# Varying a minibinder against a tetratricopeptide repeat protein

Our target was a tetratricopeptide repeat protein from Oxalobacteraceae.

Target sequence: MSRQFTLHLFAAVACALTLSACSTAPAVKSAPPPPSLDELMAKATQAASSGNNEAAMGLWKQAAVEFPADKNPWVRMAQTRYEAGQYGDAIINAQEVLVRDPADKLANSVIAISGLRLSTRALADLSRQNNLSGPLRTESQDLAKLLRESLGETVLVPAPAAAQVRDKPPVRSQRKGQSKTADSSANPFDGLK

Starting binder sequence: NNSSGAQLDARTVMAEQTEIAKGLMDIYKNSGDDDARKIARYMLAVMLEDILVLLKEVEKSAQ

All the structures and binding outcomes here were predicted by computation, and none was measured.

## Around the target's L136 to L151 stretch

We began with L48→D, on the binder's second helix, where leucine had rested against target residues A144, L147, R148 and L151. Compared with the starting design, our first reference, the variant was predicted to be worse, and leucine stayed. The aspartate formed a salt bridge with the target's R148 but lost A144. That charge pair probably could not repay the cost of putting a carboxylate against a largely nonpolar patch.

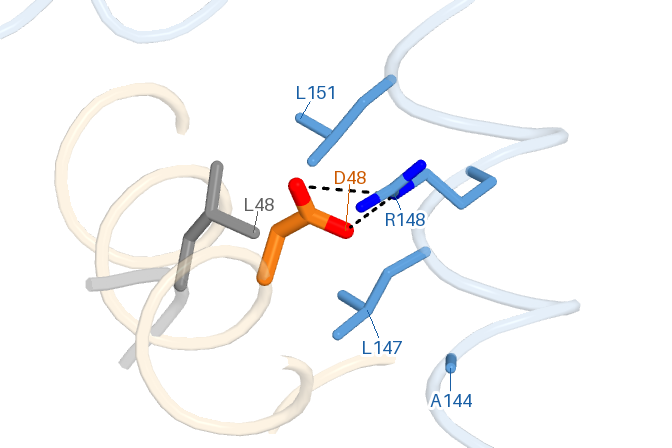
L48→D is shown beside target A144, L147, R148 and L151, with the old side chain gray, the new one orange and the target's residues blue. Dashes in these pictures mark polar contacts in a single prediction; a bond that most other predictions lack is treated as absent in the text.

On the first helix, M14→V replaced a methionine that touched the target's L123, L136, E139 and S140. The prediction amounted to a neutral change, so the reference stood. Valine no longer reached S140 but held the other contacts, which apparently sufficed.

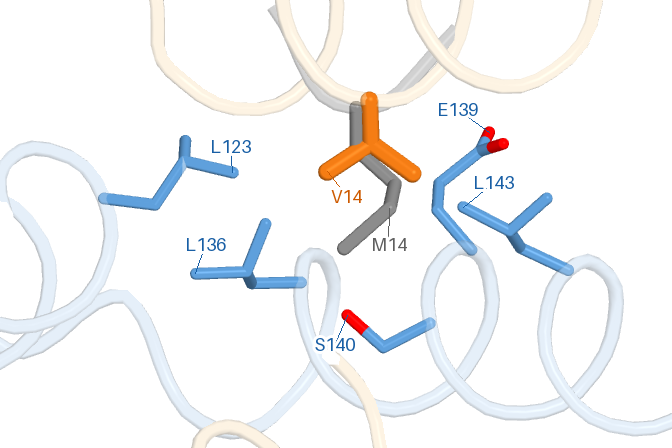
M14→V is shown with target L123, L136, E139 and S140.

Farther along that helix, M25→A shortened a side chain lying against target L146, L147 and S150. With this substitution, the complex was expected to form more readily, and the variant became the reference. Alanine only grazed S150, while the binder's L44 gained a contact with that serine. Removing bulk may have let the neighboring helices settle together more comfortably.

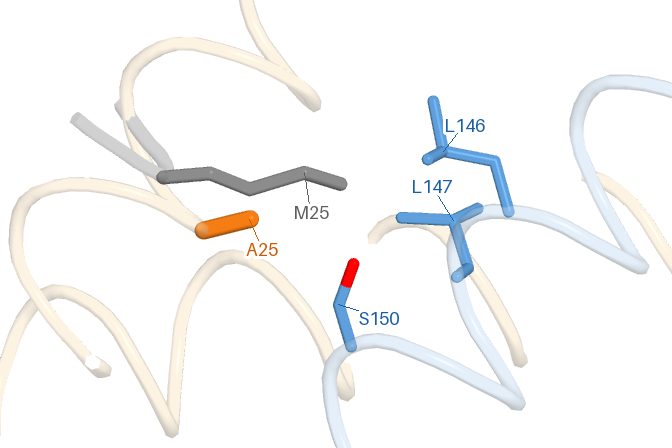
M25→A is shown with target L146, L147 and S150.

## Along the target's I113 to L123 stretch

Y42→F removed a hydroxyl from the second helix, where tyrosine had hydrogen-bonded to target Y82 and leaned on I113 and P188. With phenylalanine in place, the binder was predicted to match the reference, and the substitution was not kept. The hydrogen bond disappeared but the ring's contacts remained, suggesting that the hydroxyl added little.

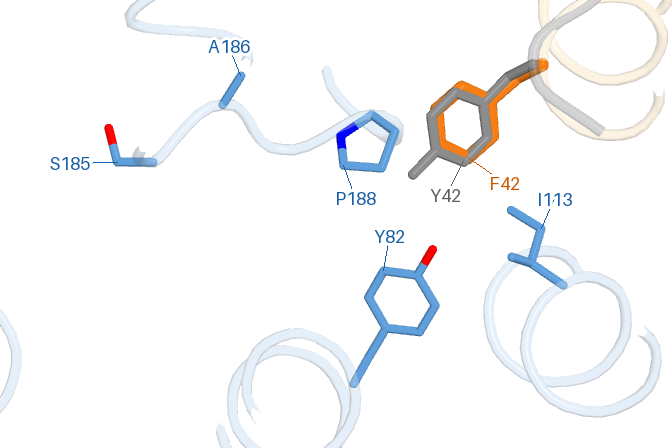
Y42→F is shown with target Y82, I113 and P188.

Two turns along, E49→S replaced a glutamate that formed a salt bridge with target R117. Against the reference, the computed result was equivalent, and glutamate stayed. Serine found no lasting partner on the target, so the salt bridge seemed dispensable, as charge pairs exposed to water often are.

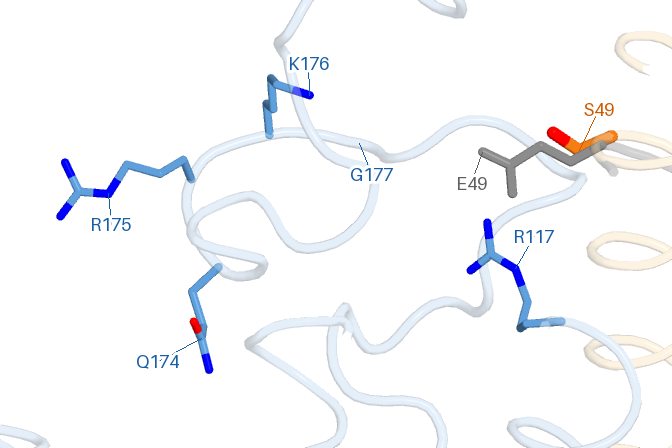
E49→S is shown with target R117 and Q174 through G177.

The next trial paired M14→Y with Q17→H on the first helix. Methionine had touched target L123, E139 and S140, and glutamine had hydrogen-bonded to target S119 and T120. Together they were a predicted setback, and neither was kept.

Tyrosine added contacts with target L136 and L143 and a hydrogen bond to S140. Histidine kept the bond to S119 and touched L123, but lost the bond to T120. That loss, or crowding by the rings, might have been responsible, though we could not assign blame to either substitution alone.

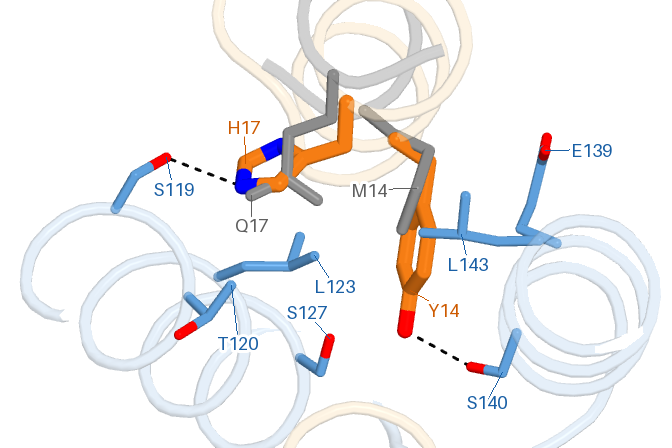
M14→Y and Q17→H are shown with target S119, T120, L123, E139, S140 and L143.

Back on the second helix, M47→Y replaced a methionine that lay against target L116 and L147. If the binder took this substitution, its complex was expected to form less readily, so the reference was unchanged. Tyrosine retained both leucines and also reached target L143, so the contacts alone did not explain the result. Perhaps the long, rigid side chain fitted awkwardly where methionine could bend.

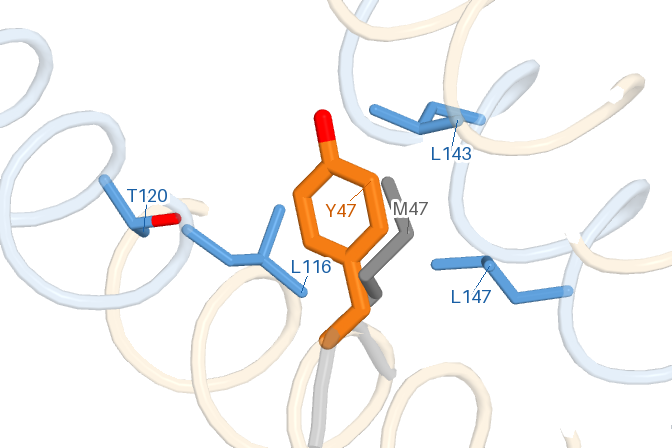
M47→Y is shown with target L116, T120, L143 and L147.

## Facing the target's arginines

Near the end of the second helix, E59→A removed a glutamate that lay against target R137 and formed a salt bridge with it. Carrying alanine, the binder drew level with the reference in the prediction, and glutamate was retained. Alanine scarcely reached R137, which suggested that this peripheral charge pair contributed little.

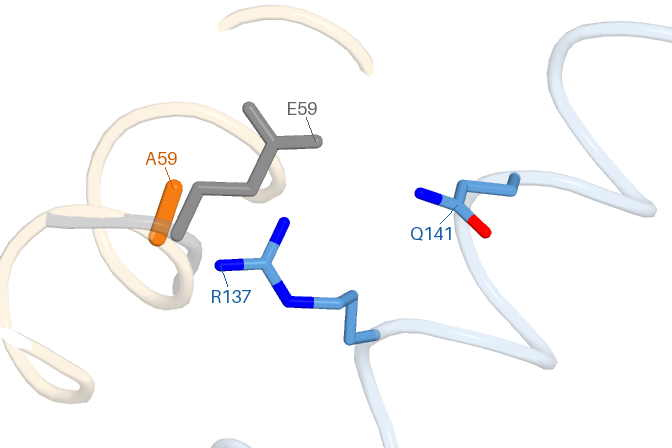
E59→A is shown with target R137 and Q141.

E49→I put a branched, nonpolar side chain in place of the glutamate paired with target R117. Set beside the reference, it was modelled as equivalent and was not adopted. Isoleucine gave up the salt bridge and touched target V157. Since serine had fared similarly without either contact, the position was probably just tolerant.

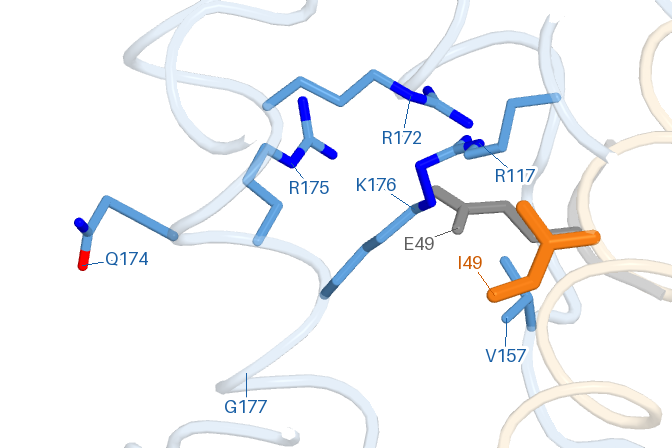
E49→I is shown with nearby target residues, including R117 and V157.

E57→Q, also on the second helix, neutralized a side chain that formed a salt bridge with target R128. In sum, the predicted effect was neutral, and the reference stood. Glutamine lay against R128 and hydrogen-bonded both to it and to the backbone of target A124, plausibly making up for the lost charge attraction.

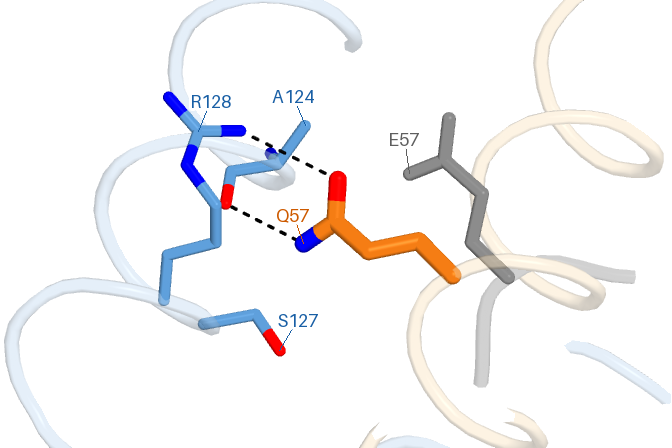
E57→Q is shown with target A124, S127 and R128.

## The center of the interface and its rim

M47→H exchanged the binder's methionine beside target L116 and L147 for a small aromatic ring. Given this substitution, the complex was predicted to form more readily, and we had a new reference carrying A25 and H47.

Histidine touched target L116, L143 and L147, and the binder's I51 gained a contact with L147. Tyrosine had reached the same leucines, so the difference probably lay in fit: a compact ring may have filled the space without pushing its neighbors apart.

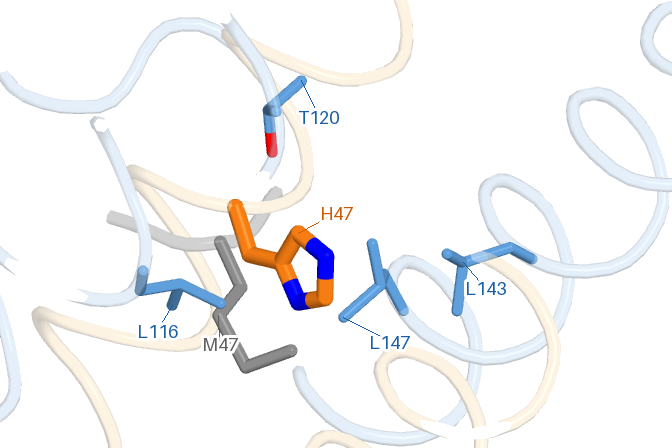
M47→H is shown with target L116, T120, L143 and L147.

Then D9→I, on the first helix, came together with E49→W, on the second. The aspartate had no stable target contact, and in this reference the glutamate only brushed target R117. With both substitutions in place, the binder was predicted to outperform the reference, and both were carried forward.

Isoleucine just reached target L126, and tryptophan made only glancing contact with R117. Elsewhere, binder A6, Q17 and Y42 gained packing against target N130, L116 and Y82, respectively, while binder M43 lost target L116 and binder H47 lost target L143. A small shift in seating may have helped, but the new side chains' own contacts offered little explanation.

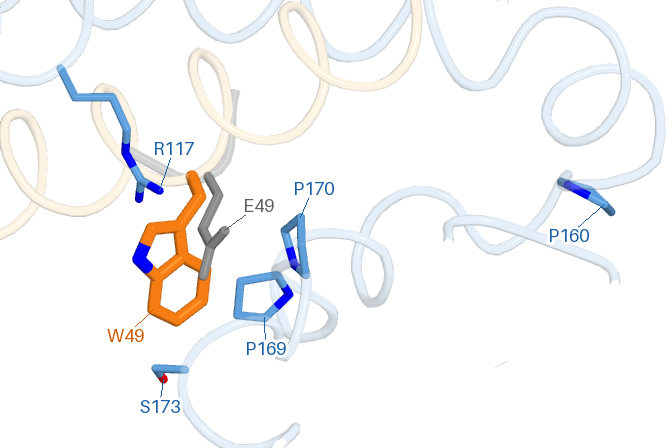
E49→W is shown with target R117, P160, P169, P170 and S173.

R41→Y replaced a second-helix arginine that skimmed target L151 and S184. Relative to the new reference, the computed outcome was equivalent, so arginine stayed. Tyrosine settled against L151, but that extra packing at the rim apparently brought no net benefit.

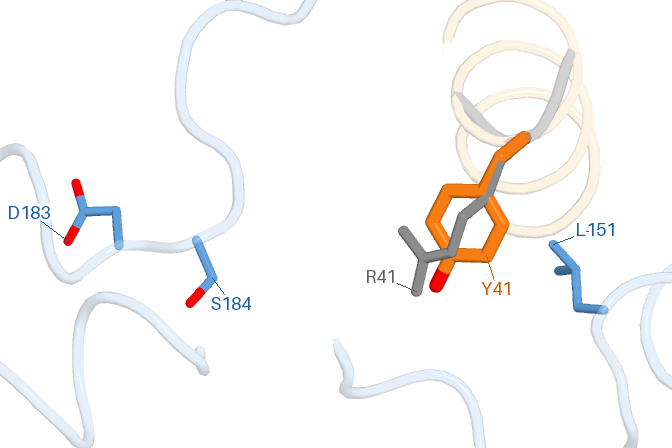
R41→Y is shown with target L151, D183 and S184.

W49→E restored the binder's original glutamate where tryptophan had grazed target R117, leaving I9 in place. The predicted verdict was a neutral change, and the reference kept tryptophan. Glutamate formed a salt bridge with R117, while the one between binder E57 and target R128 disappeared. Because tryptophan could be removed without evident cost, D9→I was the likelier source of the pair's earlier gain.

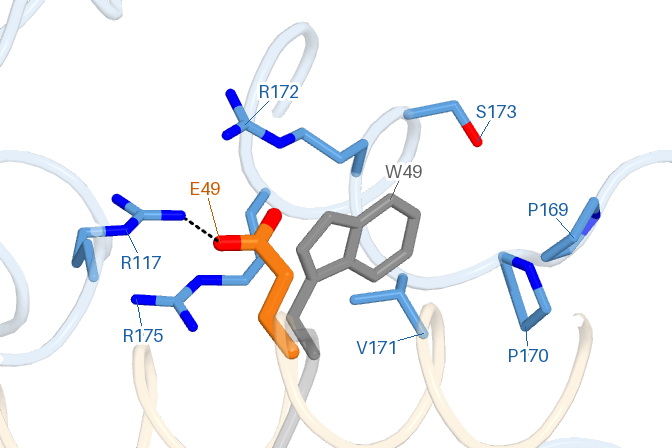
W49→E is shown with target R117 and P169 through S173.

H47→W enlarged the binder's ring lying against target L116 and L147. If the binder underwent this substitution, the complex was expected to form less readily, and histidine stayed. Tryptophan held both leucines and added a hydrogen bond to target T120. Around it, contacts were reshuffled: binder Q17 lost its packing against L116, and binder A21 traded target L147 for L146. As with tyrosine, a large ring probably strained the fit.

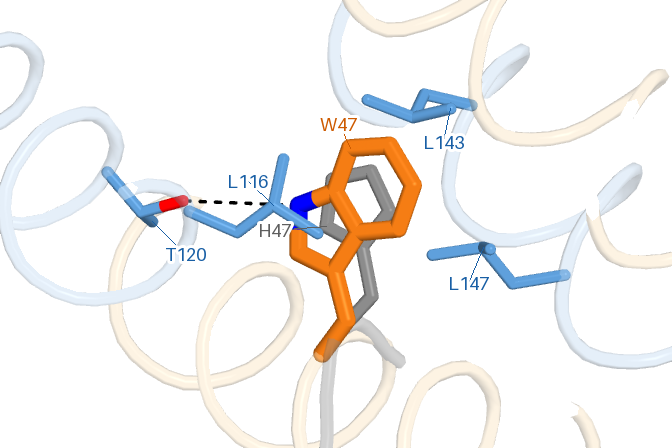
H47→W is shown with target L116, T120, L143 and L147.

## The interface as a whole

The best design carried D9→I, M25→A, M47→H and E49→W. It was predicted to be far better than the start, and its interface was modelled with confidence.

Final binder sequence: NNSSGAQLIARTVMAEQTEIAKGLADIYKNSGDDDARKIARYMLAVHLWDILVLLKEVEKSAQ

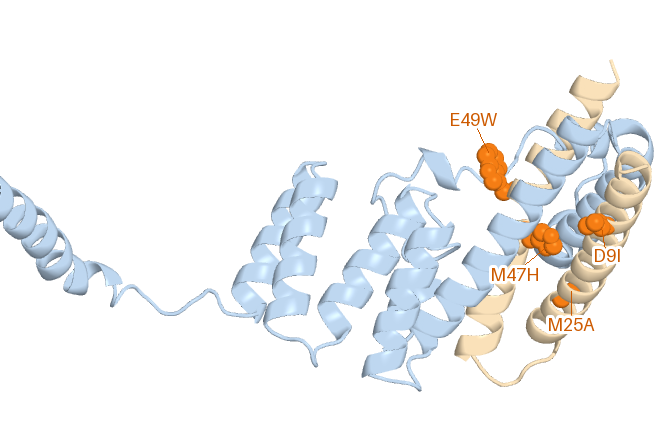
The final complex is shown with the target pale blue, the binder pale orange and the side chains that differ from the start as orange spheres.

So what did this target want from a binder? The predictions favored a largely nonpolar face on the second helix, with leucine at 48 against target A144, L147, R148 and L151. Binder M43, L44, I51 and L54 extended that face, and D50 paired with target R117, although none of these was varied. At binder position 47, they favored compact histidine over methionine, tyrosine and tryptophan. On the first helix, they favored small alanine at 25 and probably isoleucine at 9, with methionine or valine at 14 alongside a hydrogen-bonding glutamine at 17.

Binder positions 41, 49, 57 and 59 tolerated the replacements tried, and position 42 did as well without its hydroxyl. The choices to avoid, according to the predictions, were aspartate at 48, large rings at 47, and tyrosine at 14 combined with histidine at 17. Each of those made new contacts and still ranked lower, so the predictions appeared to favor side chains whose size and polarity suited the site over those that simply touched more of it.